# Redesigning a nanobody against a bacterial retroviral-like aspartic protease family protein

Target sequence: MGRILTDLKVSNLGDILTNQKEVRSIGIKDALVDTGAAMISLHIEQINELGLKFFRKIQVKTANGPTEKNLYGVARVEIQGREGEFDVLEVADDVPILVGYIVLEQLDFVADTSNQRLIPNPAHGGKYALDLY

Starting nanobody (both chains are numbered sequentially, without an antibody scheme): QVQLVESGGGLVQAGGSLRLSCAASGRTSNIVAMAWFRQAPGKEREFVAAVLRNGFTLYADSVKGRFTISRDNAKNTVFLQMNSLKPEDTAVYYCAALDSGRRARPGGSYDYWGQGTQVTVSS

Modelled complex:
Amino acid sequence: MGRILTDLKVSNLGDILTNQKEVRSIGIKDALVDTGAAMISLHIEQINELGLKFFRKIQVKTANGPTEKNLYGVARVEIQGREGEFDVLEVADDVPILVGYIVLEQLDFVADTSNQRLIPNPAHGGKYALDLY
Amino acid sequence: QVQLVESGGGLVQAGGSLRLSCAASGRTSNIVAMAWFRQAPGKEREFVAAVLRNGFTLYADSVKGRFTISRDNAKNTVFLQMNSLKPEDTAVYYCAALDSGRRARPGGSYDYWGQGTQVTVSS
Repeated sequence: MGRILTDLKVSNLGDILTNQKEVRSIGIKDALVDTGAAMISLHIEQINELGLKFFRKIQVKTANGPTEKNLYGVARVEIQGREGEFDVLEVADDVPILVGYIVLEQLDFVADTSNQRLIPNPAHGGKYALDLY
Repeated sequence: QVQLVESGGGLVQAGGSLRLSCAASGRTSNIVAMAWFRQAPGKEREFVAAVLRNGFTLYADSVKGRFTISRDNAKNTVFLQMNSLKPEDTAVYYCAALDSGRRARPGGSYDYWGQGTQVTVSS
């Protein structure tokens, strides 16, 4: 069974919005696309490197029942030249970094499980939906 | 489309206070940040303050501790409370908004701008 992976760039939106000369950013290779997850997730070391600030705790339903997770934000995420703004879920260091369906939907990607890749939404002819306005 | 309308500018003496408002109308559901910029005559437009959708606030160092940005979620309006005003704060103040799902090109520019409101601080 093949996993769907993607590269992405994550940036501190606050640095962008304040016109900082140096925008804190990281490149992530081979992040796991998981359409069963809602959010993008990062490890605390990455969150700290980006300078993202704690926002709040949320309850998340897991196979073992509800648990609390920390949200940090806001990050700008870029995948295949498309970008958007998202709060980030902290996950433990032994958990893979995930790209969830909120990111895919906002950036208009579809997970192609047959070819194990993340592709632009074929229903829009591969065009970014927001460019059609 | 989103339209931004600033109000609340005027003439005030140094040490005084002023409150600016920026009302957003139109398709506002995707706005992830609203901000204030200012431009003095002959100078570049500079960042003043921003509030993000999650409630985080950002301030330029020159105004930190004197200005407070806030928003009224129900009316898509942001405010800039300006206290302890100095002649150096004299500028046209612009409201700006960042729309989520902006195009693919990296860049820090805001999508919408108001026409500005004049703030003049006399010594």

All structures and outcomes here are model predictions, and none was tested experimentally.

## Trial 1: p.Leu52Tyr, p.Phe56Ser, p.Arg103Glu

In the binder's CDR2, Leu52 lay against target Leu17 and Val74, and Phe56 against Lys53, Phe55 and Gly73. Arg103, in CDR3, grazed target Glu83 and Tyr128. Under these substitutions, predicted binding was better, and this became the working design.

Tyr52 also reached target Leu13, Ser56 only brushed Phe55, and Glu103 settled against Tyr128. Binder Arg102 gained a salt bridge to target Glu83. The larger ring probably covered the hydrophobic patch better, though no substitution was tested alone.

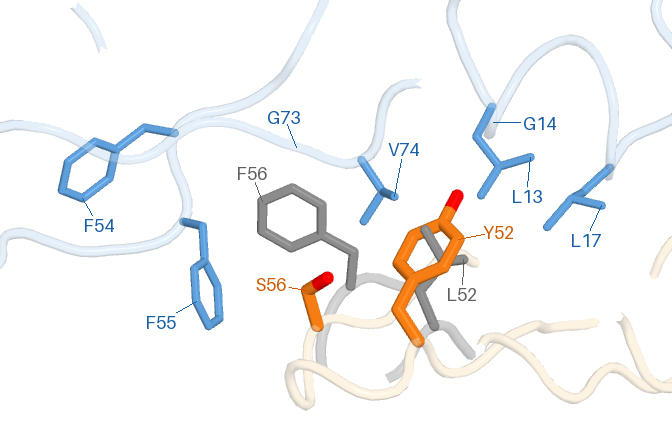
Binder p.Leu52Tyr and p.Phe56Ser near target Leu13, Leu17, Phe55 and Val74, with old side chains gray, new ones orange and target residues blue. The close-ups each come from a single predicted structure, whose polar contacts are dashed; some don't hold up in repeat predictions, and the text doesn't count them.

## Trial 2: p.Arg102Gly, p.Arg105Tyr, p.Ser109Leu

Within CDR3, Arg102 formed salt bridges with target Glu83 and Glu85, Arg105 sat near the like-charged target Arg76, and Ser109 touched target Ile16. Following these changes, the binder was expected to bind far less tightly.

No reliable complex emerged. Glycine cannot pair with acidic side chains, making the loss of Arg102 a plausible cause.

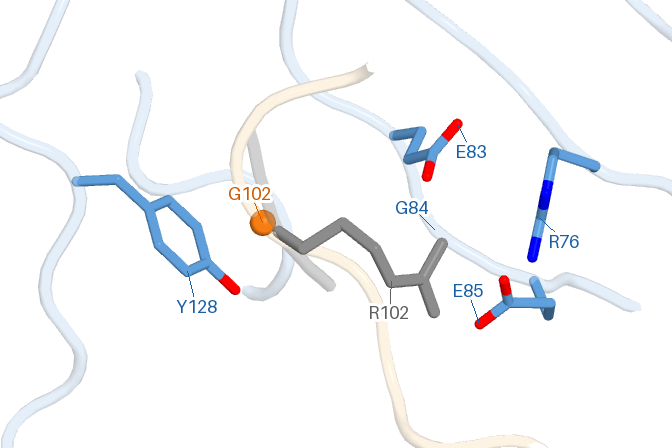
Binder p.Arg102Gly with target Arg76, Glu83 and Glu85.

## Trial 3: p.Val32Asn, p.Asn54Ser, p.Ser100Lys

Val32, in CDR1, rested on target Glu85. Asn54 touched target Phe55 and hydrogen-bonded to Asp87, while Ser100 bonded to target Gln106. In the model, the substitutions appeared to boost binding, and all were carried into the working design.

Asn32 hydrogen-bonded to the backbone of Glu85, which valine's side chain cannot do. Ser54 kept the Asp87 bond, and Lys100 lay along Gln106, bonding through its own backbone. A better polar match to this acidic surface may explain the gain.

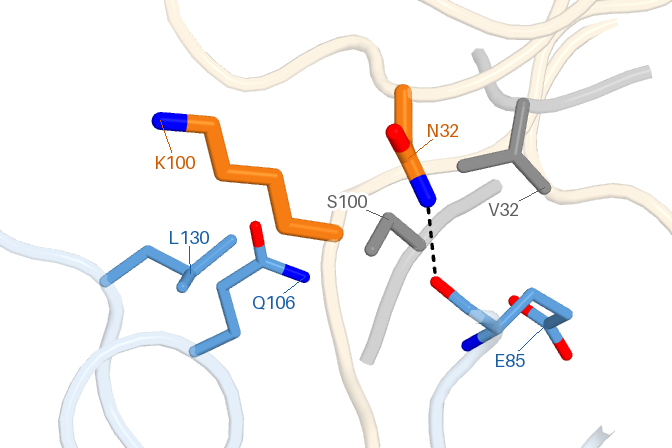
Binder p.Ser100Lys and p.Val32Asn with target Glu85, Gln106 and Leu130.

## Trial 4: p.Ser29Thr, p.Ser56Gly, p.Leu58Met

Binder Ser29 had no stable partner. Ser56 by now touched target Phe55 and hydrogen-bonded to Asp87, and Leu58 covered target Leu13 and Val74. With these substitutions, computed binding was worse.

Thr29 remained unengaged, Gly56 had no hydroxyl for Asp87, and Met58 exchanged Val74 for Gly14. Either lost contact could have mattered.

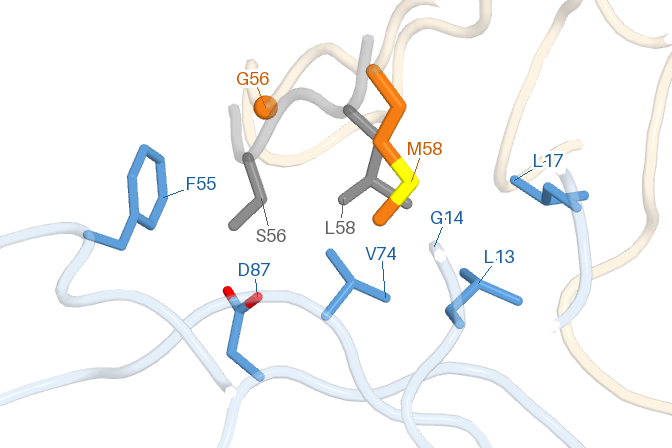
Binder p.Leu58Met and p.Ser56Gly with target Leu13, Gly14, Phe55, Val74 and Asp87.

## Trial 5: p.Ser56Arg, p.Gly101Leu, p.Ala104His

Ser56 bonded to target Asp87, and Gly101's backbone to target Tyr128. Ala104 nestled against target Glu78, Gly81 and Glu83, with a backbone bond to Gly81. The variant was predicted to bind much less tightly.

Arg56 gained a salt bridge to Asp87 and His104 a bond to Glu83, but Leu101 lost the Tyr128 bond and Ser54 released Asp87. The added bulk may have disturbed a close fit that new contacts could not replace.

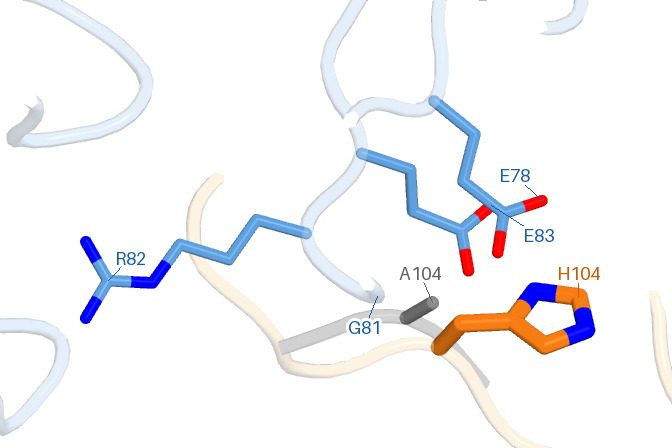
Binder p.Ala104His with target Glu78, Gly81 and Glu83.

## Trial 6: p.Gly55Leu, p.Leu98Ser, p.Asp99Glu

Binder Gly55 and Leu98 skimmed target Phe55 and Glu85, respectively, and Asp99 leaned on target Leu130. The changes appeared to compromise modelled binding severely.

The binder had no dependable placement. Such light contacts do not explain this, although altered loop shapes might.

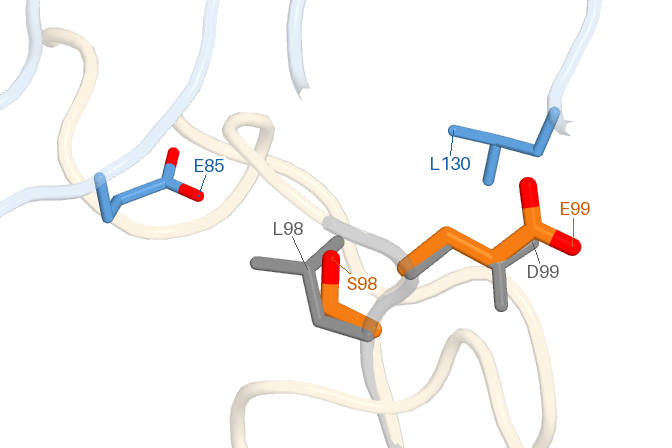
Binder p.Asp99Glu and p.Leu98Ser, overlaid on the earlier pose, with target Glu85 and Leu130.

## Trial 7: p.Asn30Ser, p.Ser56Leu, p.Glu103Leu

Asn30 touched target Leu130, Ser56 bonded to target Asp87, and Glu103 rested on target Tyr128. Under these substitutions, predicted binding was far worse.

Leu103 still met Tyr128, but Ser30 lost its contact. Leu56 lay against Phe55 and Gly73 without bonding to Asp87, and Lys100's bond to target Gln106 disappeared. Hydrophobic contact seemed a poor exchange for these polar links.

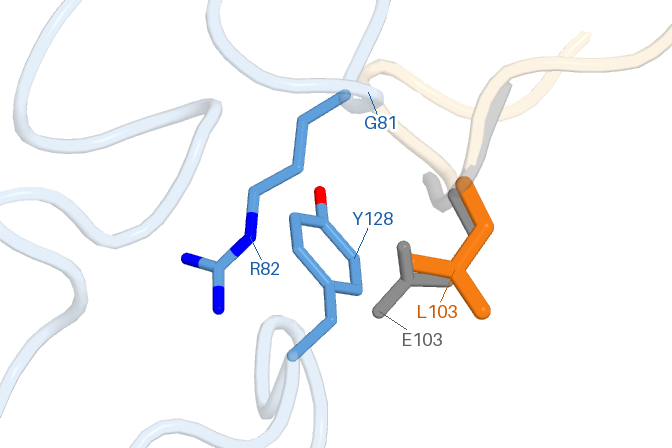
Binder p.Glu103Leu with target Gly81, Arg82 and Tyr128.

## Trial 8: p.Leu98Arg, p.Gly101Leu, p.Tyr110Ile

In CDR3, Leu98 brushed target Glu85, Gly101's backbone bonded to target Tyr128, and Tyr110 grazed target Leu17. Following the changes, the binder was expected to hold the target much more weakly.

The model could not place it with confidence. As in trial 5, leucine may have been too bulky for position 101.

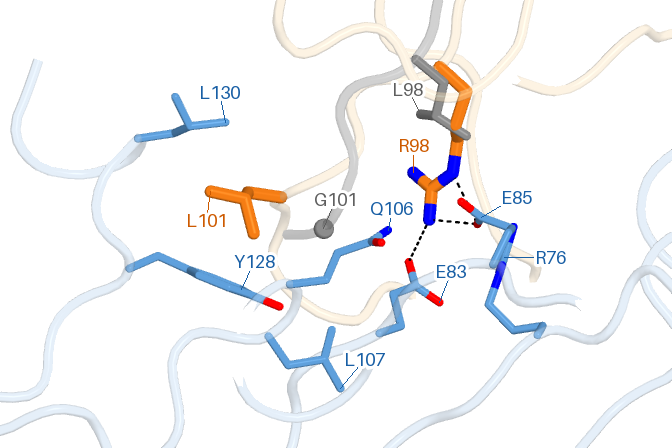
Binder p.Gly101Leu and p.Leu98Arg with target Glu85, Tyr128 and Leu130.

## Trial 9: p.Asn32Tyr, p.Ala104Arg, p.Gly108Glu

Asn32 bonded to the backbone of target Glu85, and Ala104 fitted against target Gly81. Gly108 lightly touched target Ile16, Leu17 and Arg76. The substitutions appeared to cut computed binding sharply.

No convincing arrangement was found. Each put a larger side chain close to the target, so crowding is a reasonable guess.

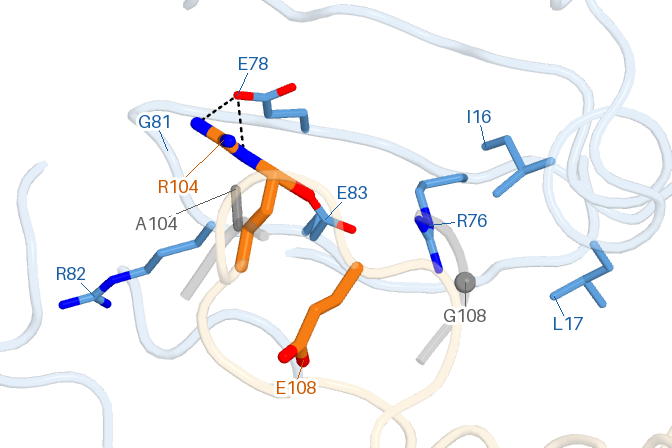
Binder p.Ala104Arg and p.Gly108Glu with target Ile16, Leu17, Arg76 and Gly81.

## Trial 10: p.Asn32Ser, p.Tyr52His, p.Glu103Asp

Asn32 held the backbone of target Glu85, Tyr52 spanned target Leu13, Val74 and Glu85, and Glu103 met target Tyr128. With these replacements, predicted binding was much worse.

The binder shifted. Ser32 still bonded to Glu85, but His52 retained only Val74, and Asp103 hardly reached Tyr128. The shorter side chains probably could not span the same gaps.

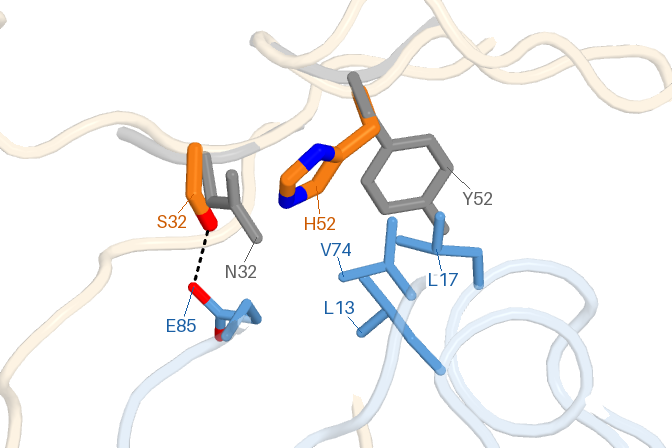
Binder p.Tyr52His and p.Asn32Ser with target Leu13, Val74 and Glu85, the old binder overlaid on the new pose.

## Trial 11: p.Ser54Val, p.Lys100His, p.Arg102Met

Ser54 bonded to target Asp87, Lys100 lay along target Gln106, and Arg102 paired with target Glu83 and Glu85. The variant was expected to bind far less tightly.

Its position on the target was uncertain. Valine lacks serine's hydroxyl and methionine lacks arginine's charge, so the acidic surface presumably lost important partners.

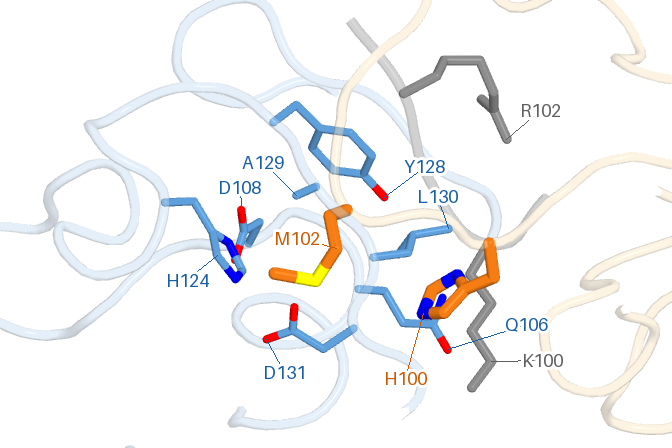
Binder p.Arg102Met and p.Lys100His, overlaid on the earlier pose, with target Gln106, Tyr128 and Leu130.

## Trial 12: p.Asn30Gly, p.Ser56Asp, p.Arg105Gly

Asn30 touched target Leu130, Ser56 bonded to target Asp87, and Arg105 only skimmed target Glu83. In the model, these changes appeared to weaken binding greatly.

Asp56 formed a salt bridge with the target's Arg56 but sat near Asp87, where repulsion may have outweighed that gain. Gly30 made only faint contact with Leu130, and binder Gly107 lost its backbone bond to target Arg76.

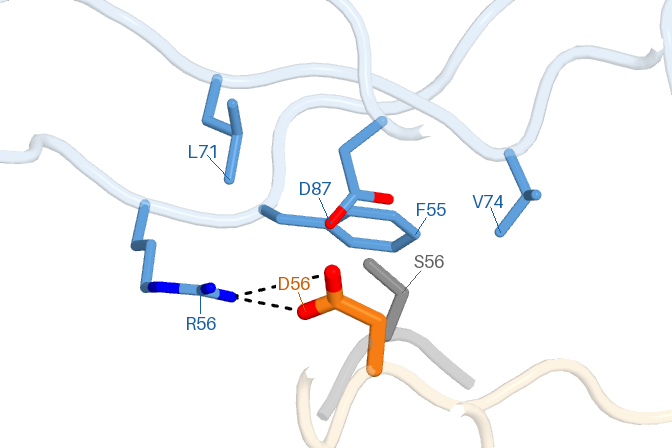
Binder p.Ser56Asp with target Phe55, Arg56 and Asp87.

## Trial 13: p.Asn30Gly, p.Gly101Ala, p.Tyr110Phe

Asn30 rested on target Leu130, Gly101's backbone bonded to target Tyr128, and Tyr110 brushed target Leu17. Under these substitutions, computed binding was worse.

Phe110 lay more firmly on Leu17, but Gly30 disengaged. Ala101 touched target Leu107 and Tyr128 without the backbone bond, suggesting that even a methyl group may disturb this spot.

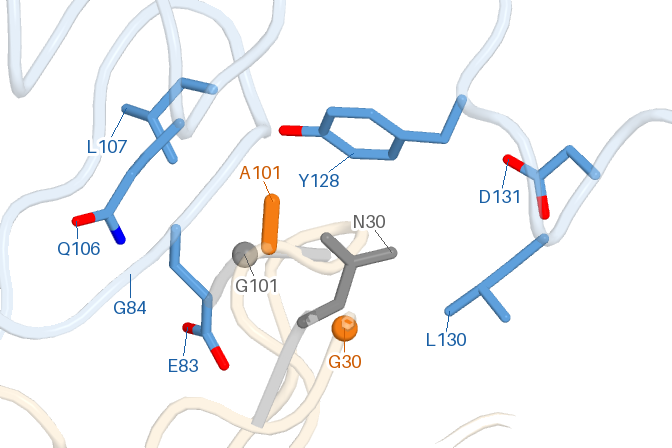
Binder p.Gly101Ala and p.Asn30Gly with target Leu107, Tyr128 and Leu130.

## Trial 14: p.Ser29Met, p.Ser56Gln, p.Arg102Lys

Ser29 had no lasting contact, Ser56 bonded to target Asp87, and Arg102 bridged target Glu83 and Glu85. Following the changes, the binder was predicted to bind much less tightly.

Met29 grazed target Leu132, and Gln56 preserved the Asp87 bond. Lys102 kept the backbone bond to Glu83 but lost the salt bridges. Positive charge alone seemed insufficient, perhaps because arginine's broad guanidinium group can engage neighboring carboxylates together.

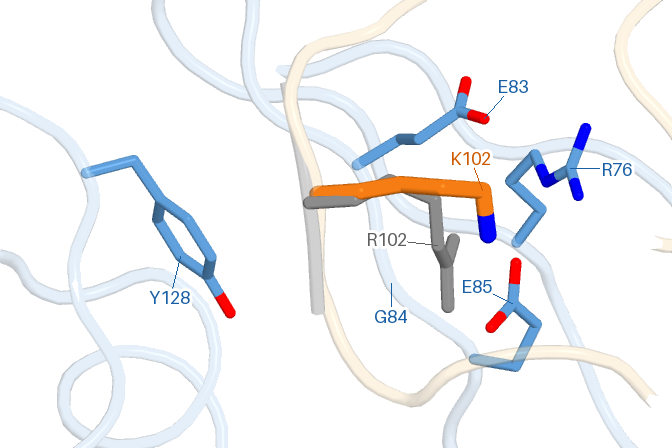
Binder p.Arg102Lys with target Arg76, Glu83 and Glu85.

## Trial 15: p.Ser56Tyr, p.Lys100Met, p.Arg102Ile

Binder Ser56, Lys100 and Arg102 made polar links to target Asp87, Gln106 and the Glu83/Glu85 pair, respectively. The substitutions appeared to compromise predicted binding heavily.

The binder moved, taking Tyr56 onto target Leu13, Leu17, Val74 and Glu85. Met100 just reached target Arg76, and Ile102 had no stable partner. Losing the polar anchors probably allowed the slide.

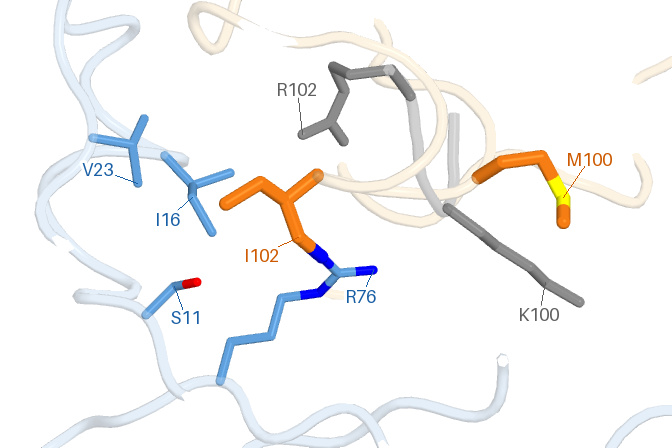
Binder p.Arg102Ile and p.Lys100Met with target Ile16 and Arg76, the old binder overlaid on the new pose.

## Trial 16: p.Asn30Trp, p.Gly55Ile, p.Ala104Asp

Asn30 touched target Leu130, binder Gly55 skimmed target Phe55, and Ala104 sat against target Glu78, Gly81 and Glu83. With these substitutions, modelled binding was far worse.

In a shifted pose, Trp30 kept Leu130, but Ile55 and Asp104 lost contact. Like histidine and arginine, aspartate may have been too large for position 104, and nearby glutamates could also repel it.

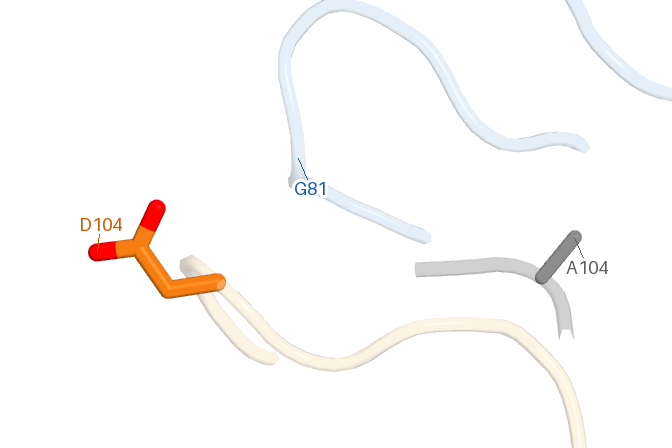
Binder p.Ala104Asp with target Gly81, the old binder overlaid on the new pose.

## The final design

The best design came from trial 3 and combined p.Val32Asn, p.Leu52Tyr, p.Asn54Ser, p.Phe56Ser, p.Ser100Lys and p.Arg103Glu. It was predicted to bind far better than the starting nanobody, with a confidently modelled interface.

Final sequence: QVQLVESGGGLVQAGGSLRLSCAASGRTSNINAMAWFRQAPGKEREFVAAVYRSGSTLYADSVKGRFTISRDNAKNTVFLQMNSLKPEDTAVYYCAALDKGREARPGGSYDYWGQGTQVTVSS

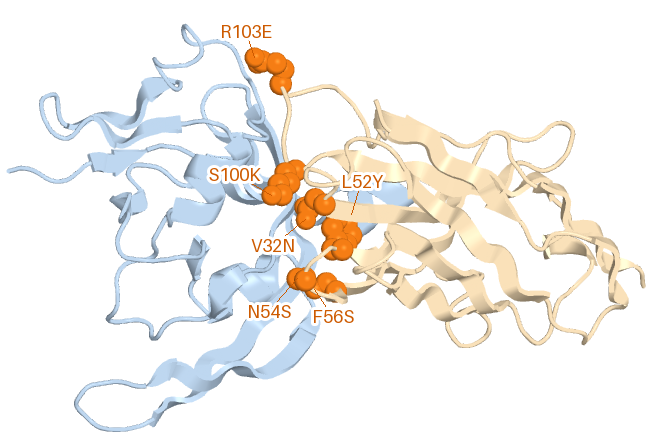
The final complex, with the target pale blue, the binder pale orange and side chains that differ from the start as orange spheres.

## What this target wants from a binder

The predictions favored polar partners for the target's acidic surface: binder Arg102 for Glu83 and Glu85, Asn32 for the Glu85 backbone, and small hydroxyl-bearing serines at 54 and 56 for Asp87. Beside these, Tyr52 and Leu58 covered the hydrophobic target residues Leu13 and Val74.

They also favored a close-fitting CDR3, with Gly101 and Ala104 small and backbone-bonded to target Tyr128 and Gly81. Side chains with some reach suited the surrounding positions: Lys100 along target Gln106, Glu103 against Tyr128 and, in CDR1, Asn30 against Leu130.

Because substitutions came in groups, individual preferences remain inferences. On these predictions, avoid replacing Arg102, even with lysine, enlarging positions 101 or 104, placing negative charge beside target Asp87, or trading polar anchors for hydrophobic bulk.